Biochemist: Which surface of this PilZ domain-containing protein from Myxococcia does the nanobody cover?

The target sequence is: MAYHLRKRRKAPRAPLNRPVQLQAGKHKLVCRGIEVGSGGMSLWSEKTFKPDTMVTVSFTLPASATTITAMARVAWCRQPASGRSLGRLGLQFVALSREERQGIRSFVNRLAKNYRDLHILLSMNKWKMDKLQQLARRANLDSYRDVQDLKKRVAKAMDGFRV

The starting nanobody is: QVQLVESGGGLVQAGGSLRLSCGASGTDISTWEMGWYRQASGKQRELVASIDSEGSTNYADSVKGRFTISRDNAKNTVYLQMNSLKPEDTAVYYCKAIDYGDDYAVAYWGQGTQVTVSS

Folding the sequences together gives this model.
């Protein structure tokens, strides 16, 4: 099961915790990104969509002013658990410029390296808190609650970086 | 029970200002995404402004430069300062709160407050 799921992606993905504007026909939504890679992304969503629905998404990567606009196909949709819960959407990019694709790859590669450095530090028996905070900042994790929270978030994201 | 209560709406002349408040109870919103939405009569509800737990903001193009969202986590309250109001800003304004957890994300809405801008 886990082996099968890991092999379905062509490219690694990085956490994306930023607004994503989604347009489906005449309807516009603002969703929250979960993760992004050069092949696609996933979002929290209040609305559900059938697989193969075509959408347009617009978003920025952390530390970038450039808006990425992509056409995507809904690959899967996960229903909310309750009436107040948000669902999840998986999108596969259909049209993405060469520059935008490379920008996403560079972001993913840089963040993967930052997470790996943080993971190595967290695996040590001793480390300084200022170094931990420095590495967490580089990984966009500087608002963690405690070290156990940070370890959990790093471990979860490391699976998404693998191909 | 999470509750969001908007206040500060009313009737104001074009060019005027209003400050909306959204008081939260039943939870600490310091780690939540907060936002203001509006719905004019006969139109779909649209995002006006949002602010995440780190203070990063997003604005609709139609209000950029005129409206400011802010949060006061000590008072468990979110504000929308609305300046240079236009008749097209007339709508019911809703507070929204989203708790983005690891496995779940949950959204809450306030009841809304009416803002009417006369020419």
């Amino acid at each position: 099961m886990a082996y099968h799921l890991r092999k379905r992606r062509k490219a690694p993905r990085a956490p994306l915790n930023r607004p994503v504007q989604l347009q489906a026909g005449k309807h516009k939504l603002v969703c929250r990104g979960i993760e992004v890679g050069s092949g696609g992304m996933s979002l929290w969503s209040e609305k559900t969509f059938k697989p193969d629905t075509m959408v347009t998404v617009s978003f920025t990567l952390p530390a970038s002013a450039t808006t990425i606009t992509a056409m995507a196909r809904v690959a899967w949709c996960r229903q909310p658990a309750s009436g107040r819960s948000l669902g999840r959407l998986g999108l596969q990019f259909v049209a993405l410029s060469r520059e935008e694709r490379q920008g996403i790859r560079s972001f993913v590669n840089r963040l993967a390296k930052n997470y790996r450095d943080l993971h190595i530090l967290l695996s040590m028996n001793k480390w300084k808190m200022d170094k931990l905070q420095q590495l967490a900042r580089r990984a966009n994790l500087d608002s963690y609650r405690d070290v156990q929270d940070l370890k959990k978030r790093v471990a979860k994201a490391m699976d998404g970086f693998r191909v | 029970q999470v509750q969001l209560v908007e206040s500060g709406g009313g009737l104001v002349q074009a060019g005027g200002s209003l400050r909306l408040s959204c008081g939260a109870s039943g939870t600490d919103i310091s780690t939540w995404e907060m936002g203001w939405y509006r719905q004019a009569s006969g139109k779909q509800r649209e995002l006006v402004a949002s602010i995440d737990s780190e203070g990063s903001t997003n604005y609709a193009d139609s209000v950029k430069g005129r409206f400011t969202i802010s949060r006061d986590n000590a008072k468990n309250t979110v504000y929308l300062q609305m300046n240079s109001l236009k008749p097209e800003d007339t709508a019911v304004y809703y507070c929204k709160a989203i708790d983005y957890g690891d496995d779940y994300a949950v959204a809450y809405w306030g009841q809304g407050t009416q803002v009417t801008v006369s020419s």

Structural biologist: It covers strands bearing target V30, R32 and W44, loops around R84 and S143, and a helix carrying K152 and K156. Numbering is sequential along each chain, with no antibody scheme. All the structures and binding effects here are computed, not measured.

Biochemist: Each round builds on the template, the best design so far. What do the binder replacements I98R and A107L in CDR3 do?

Structural biologist: I98 grazes target E46 and L86, while A107 hydrogen-bonds to R84, backbone to backbone. The variant is expected to be a weaker binder. It has no reliable placement; perhaps the larger side chains crowd the interface.

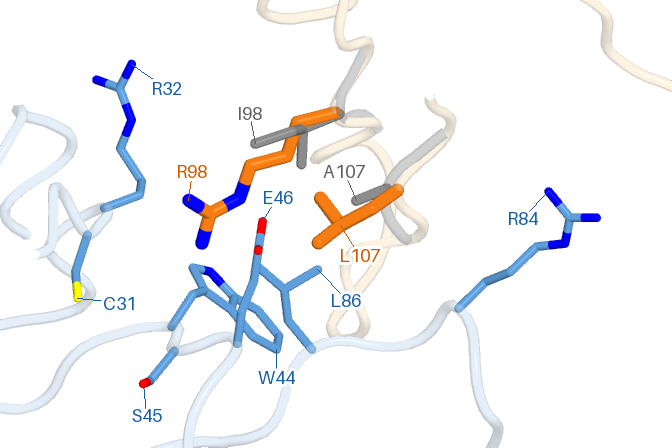
I98R and A107L overlaid near target E46, R84 and L86, with old side chains gray, new ones orange and target residues blue. The close-ups each come from a single predicted structure, whose polar contacts are dashed; a bond that most other predictions lack is treated as absent in the text.

Biochemist: What about E54R and N58F in CDR2?

Structural biologist: E54 hydrogen-bonds to target S143 but sits near the similarly charged D142; N58 has no steady partner. This pair is expected to make a stronger binder and becomes the template. R54 hydrogen-bonds to the backbone of N140 and F58 rests against Q21, though binder Y104 leaves target A81. Relieved repulsion and added packing may both help.

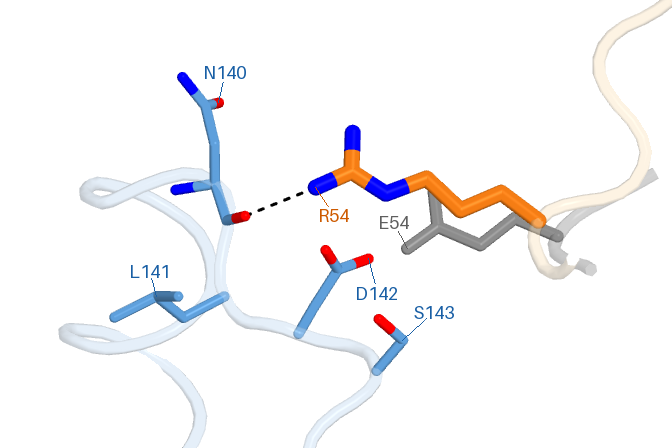
E54R beside target N140, D142 and S143.

Biochemist: And F58S on that template?

Structural biologist: It removes the ring lying against target Q21. A weaker binder is expected, and its position is uncertain. Serine is probably too small to cover that patch, which suggests the ring contributes.

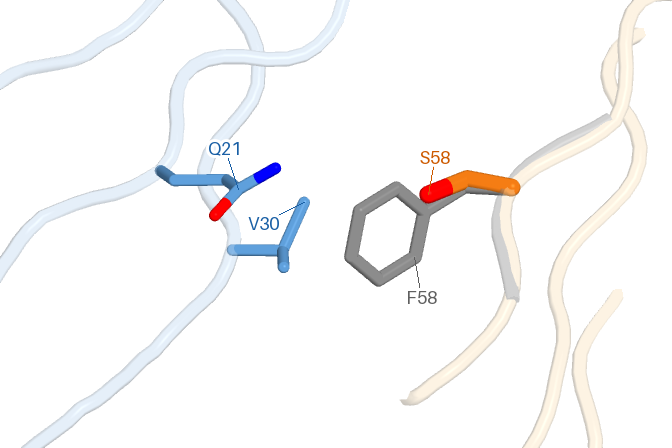
F58S overlaid near target Q21 and V30.

Biochemist: How does A105P in CDR3 fare?

Structural biologist: A105 nestles against target W44 and L86 and makes a backbone hydrogen bond with L86. The variant is expected to be a far weaker binder, with no dependable pose. Proline lacks an amide hydrogen and restricts the backbone, so it may disrupt that pairing.

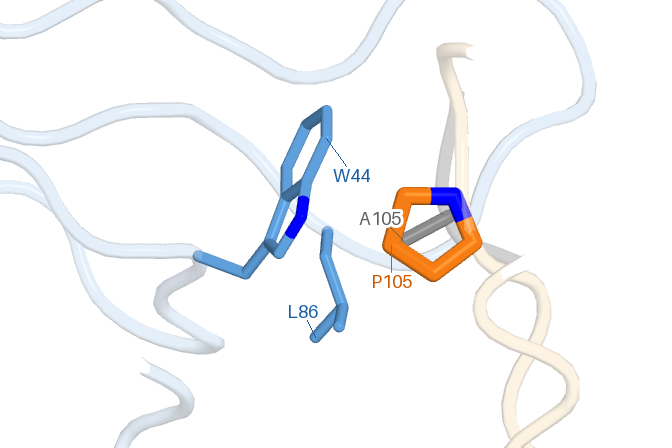
A105P beside target W44 and L86.

Biochemist: What happens with V106F and Y108D?

Structural biologist: Both original CDR3 residues lean on target R84. We expect a much weaker binder. No convincing complex emerges; extra bulk at 106 or the missing ring at 108 could spoil the fit around that arginine.

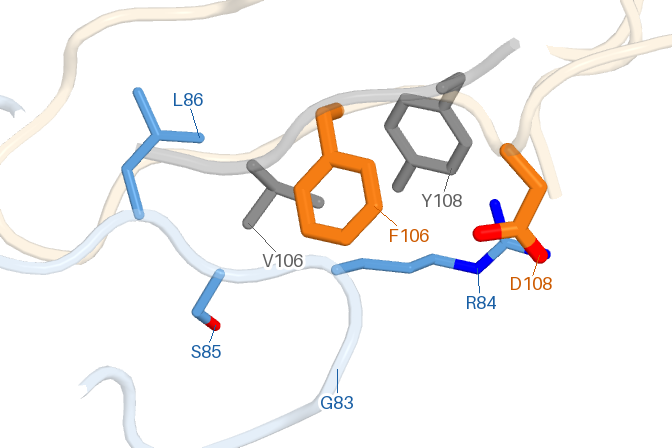
V106F and Y108D overlaid near target R84, S85 and L86.

Biochemist: And Y100F with Y108V?

Structural biologist: In CDR3, Y100 lies against target R32 and W44, and Y108 against R84. This is expected to be a far weaker binder, and it cannot be placed with confidence. Losing either the hydroxyl at 100 or the ring at 108 might be responsible.

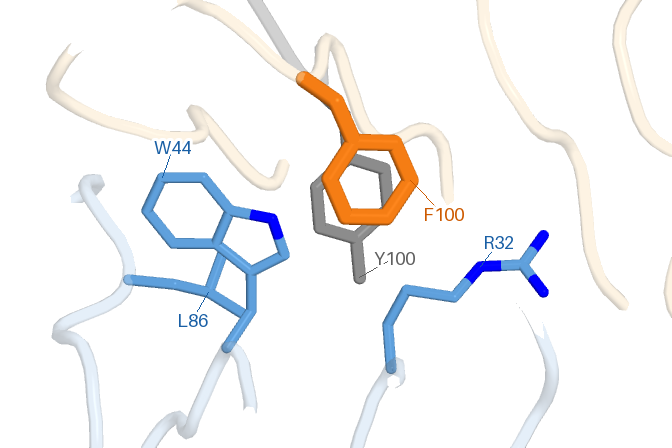
Y100F beside target R32, W44 and L86.

Biochemist: What does A105S do?

Structural biologist: It adds a hydroxyl to the methyl group touching target W44 and L86. The expectation is a much weaker binder, without a trustworthy pose. Serine can still pair through its backbone, so the likely cost is polarity in a snug, nonpolar spot.

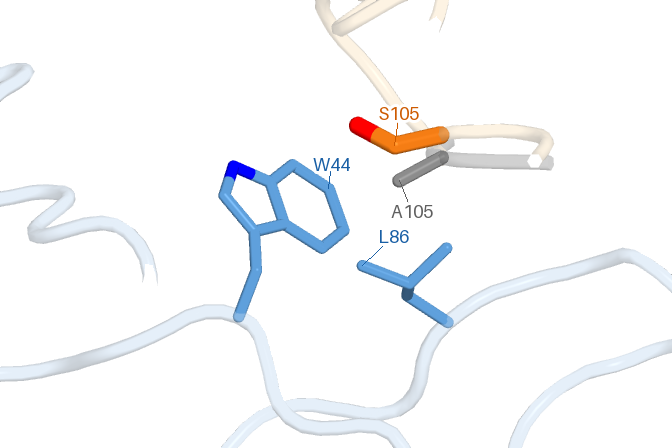
A105S beside target W44 and L86.

Biochemist: Next, D102E and D103W in CDR3?

Structural biologist: D102 has a backbone hydrogen bond with target K156; D103 has one with R88, plus a salt bridge to K156. The result is expected to be a weaker binder. It docks differently, with E102 brushing M129 and W103 bonding to it backbone to backbone. Losing the charge at 103 may help dislodge the loop.

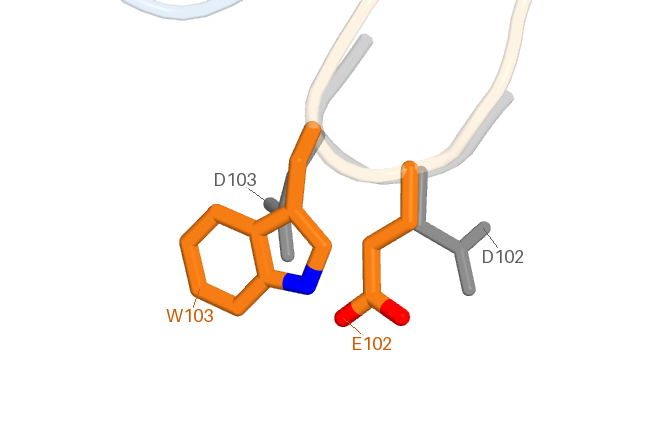
D102E and D103W, with the earlier binder overlaid on the variant's pose.

Biochemist: What about R54N with Y100N?

Structural biologist: R54 bonds to the backbone of target N140, and Y100 covers R32 and W44. A far weaker binder is expected, with no clear docking position. Asparagine has neither arginine's reach nor tyrosine's broad face, so either replacement could matter.

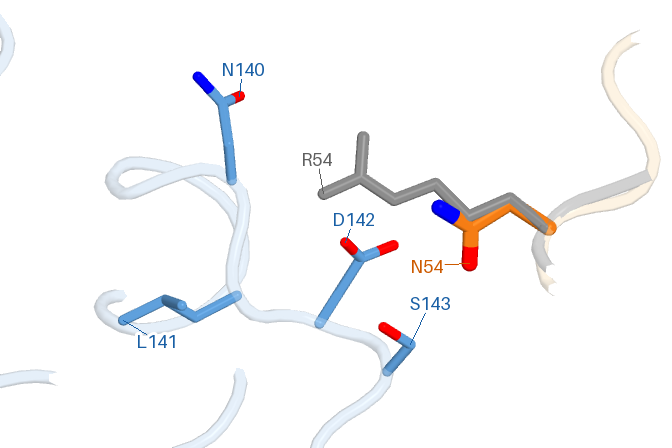
R54N overlaid near target N140, D142 and S143.

Biochemist: And D102T alone?

Structural biologist: D102 holds target K156 through a backbone hydrogen bond. The variant is expected to be a stronger binder, and it becomes the template. T102 settles against K152 and K156, while binder D99 gains a salt bridge to R145 and Y100 a backbone hydrogen bond with R153. Threonine's methyl probably suits the lysines' hydrocarbon stems, seating the loop better.

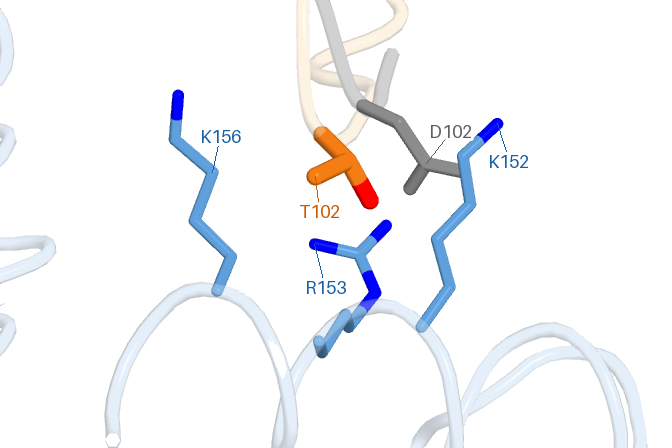
D102T beside target K152, R153 and K156.

Biochemist: How do T31P and E33L in CDR1 fare?

Structural biologist: T31 touches target S143, and E33 forms a salt bridge with R32. Together they are expected to give a much weaker binder. P31 only skims S143 and R145, and L33 meets R32 without pairing its charge. Binder D52 gains a salt bridge to R32, apparently too little compensation.

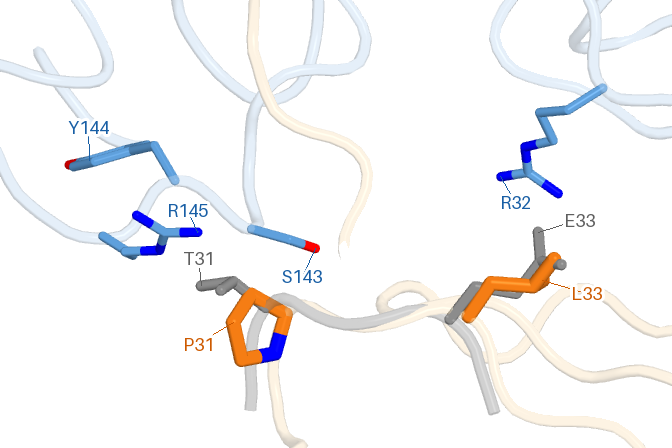
T31P and E33L near target R32, S143 and R145.

Biochemist: What of K96Y and Y104M in CDR3?

Structural biologist: K96 makes a salt bridge with target E46, while Y104 lightly contacts W44 and R145. This variant is expected to be a far weaker binder, and its placement is unresolved. The lost charge pair is a plausible cause, though neither replacement is isolated.

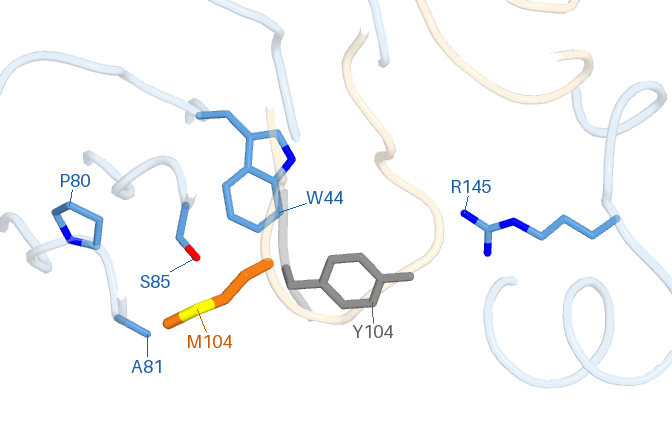
Y104M overlaid near target W44, S85 and R145.

Biochemist: And D103P?

Structural biologist: D103 pairs its charge with target K156. With proline, we expect a far weaker binder. P103 makes a backbone hydrogen bond with R88 and binder Y104 regains A81, but Y100 loses its bond to R153 and T102 its packing against K156. Removing the acid and stiffening the loop probably loosens its hold on the helix.

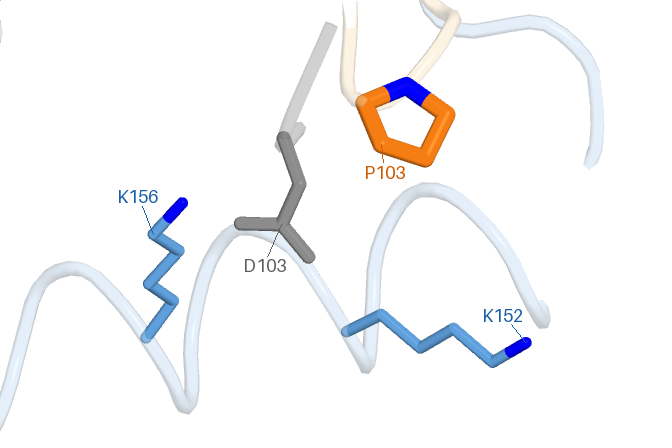
D103P beside target K152 and K156.

Biochemist: What do S56I in CDR2 and Y104D in CDR3 do?

Structural biologist: S56 has no consistent partner, and Y104 grazes target W44 and R145. The variant is expected to be a far stronger binder and is carried forward as the template. D104 hydrogen-bonds to S85, while I56 just reaches R18. Binder R54 gains a bond to the backbone of N17 but nears the positive R32, and T102 trades packing against K156 for R153. A small acid may suit these basic surroundings, but neither replacement can take sole credit.

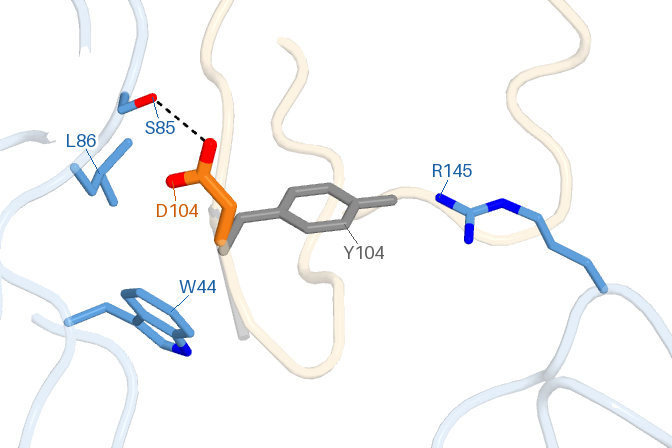
Y104D among target W44, S85, L86 and R145.

Biochemist: What about D52R with R54N in CDR2?

Structural biologist: D52 forms a salt bridge with target R32, close to the negative D142. R54, also near R32, bonds to N17 and N140 and lies against D142. A much weaker binder is expected. R52 takes over the N17 bond and pairs with D142, while N54 touches and hydrogen-bonds to D142. However, R52 now confronts R32 with a like charge, which may outweigh those gains.

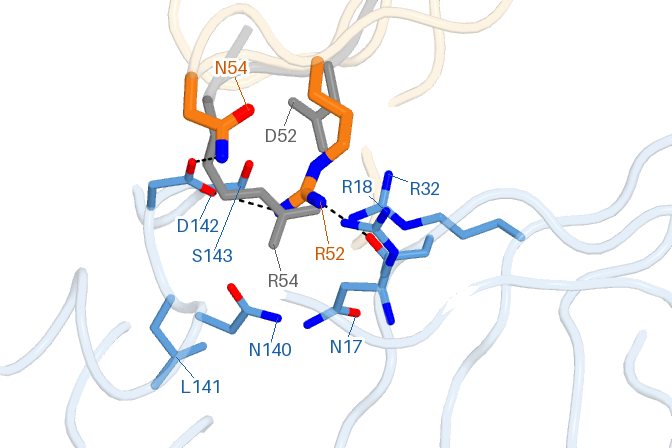
D52R and R54N near target N17, R32, N140 and D142.

Biochemist: And V106T?

Structural biologist: V106 rests on target R84. This is expected to be about as strong a binder as the template, which stays. T106 keeps that contact, probably because its branched shape resembles valine's, although binder D104 loses its bond to S85.

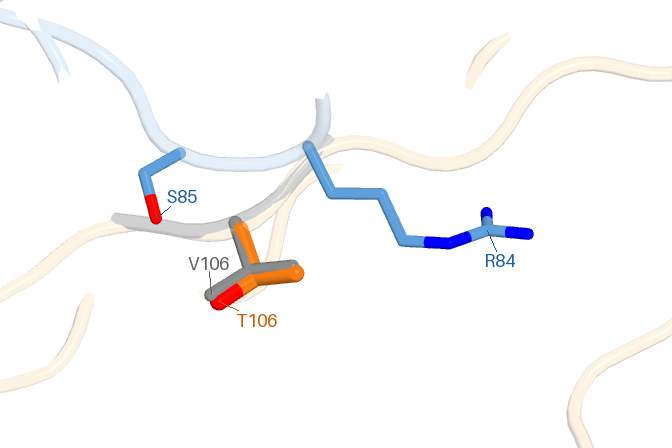
V106T beside target R84 and S85.

Biochemist: How about T102D with A105S?

Structural biologist: T102 lies against target K152 and R153, with a backbone hydrogen bond to K156; A105 sits against W44 and L86. The pair is expected to yield a far weaker binder. D102 has backbone bonds with R88 and K156 but lacks threonine's packing, while S105 keeps alanine's contacts. Binder T31 leaves S143, and R54 leaves N140 and D142. Each residue fared worse in an earlier single comparison, so both probably contribute.

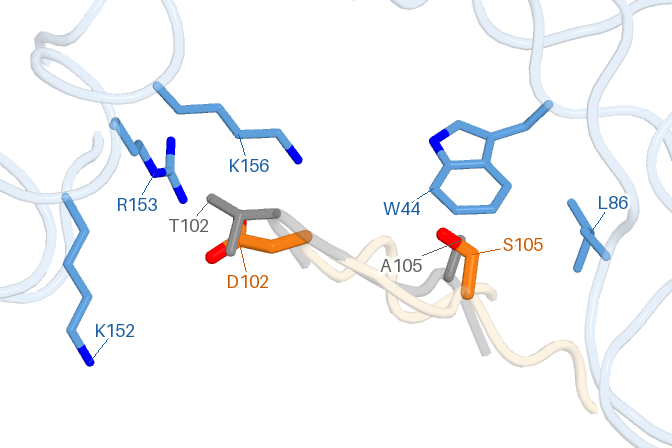
T102D and A105S near target W44, L86, K152, R153 and K156.

Biochemist: Which design comes out best overall?

Structural biologist: The one carrying E54R, N58F, S56I, D102T and Y104D. It is expected to be a far stronger binder than the starting nanobody, and its interface is confidently modelled.

Its sequence is: QVQLVESGGGLVQAGGSLRLSCGASGTDISTWEMGWYRQASGKQRELVASIDSRGITFYADSVKGRFTISRDNAKNTVYLQMNSLKPEDTAVYYCKAIDYGTDDAVAYWGQGTQVTVSS

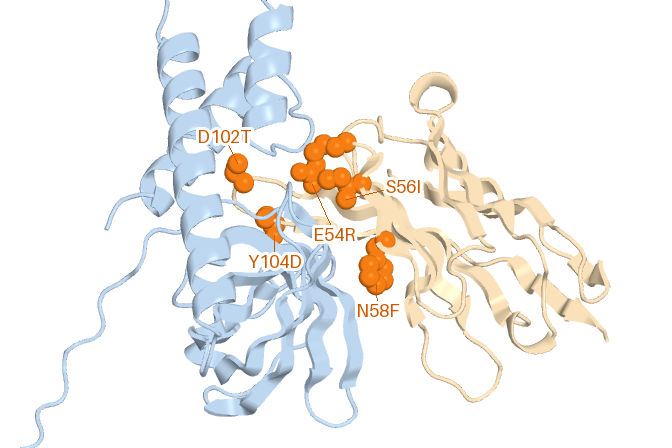
The whole final complex, with the target pale blue, the binder pale orange and side chains differing from the start as orange spheres.

Biochemist: So what does this target want from a binder?

Structural biologist: The predictions favor a CDR3 that pairs with the target's backbone at R84 and L86, through binder A107 and A105, with a small, nonpolar side chain at 105 against W44. Toward the basic helix, they favor threonine at 102 for packing and aspartate at 103 for salt bridges with K152 and K156. In CDR2, they favor an aromatic ring at 58 over target P19, Q21 and V30.

Other preferences rest on paired replacements and are less certain: tyrosines at 100 and 108 against target R32, W44 and R84; acids at 33 and 52 facing R32; lysine at 96 facing E46; arginine at 54 reaching N17 and N140; and isoleucine at 56 together with aspartate at 104. Position 106 accepts valine or threonine.

The predictions argue against proline at 103 or 105, serine at 58 or 105, and probably a positive charge at 52. Although this surface is rich in arginine and lysine, acids suit only some positions, and at 102 a neutral side chain that packs does better.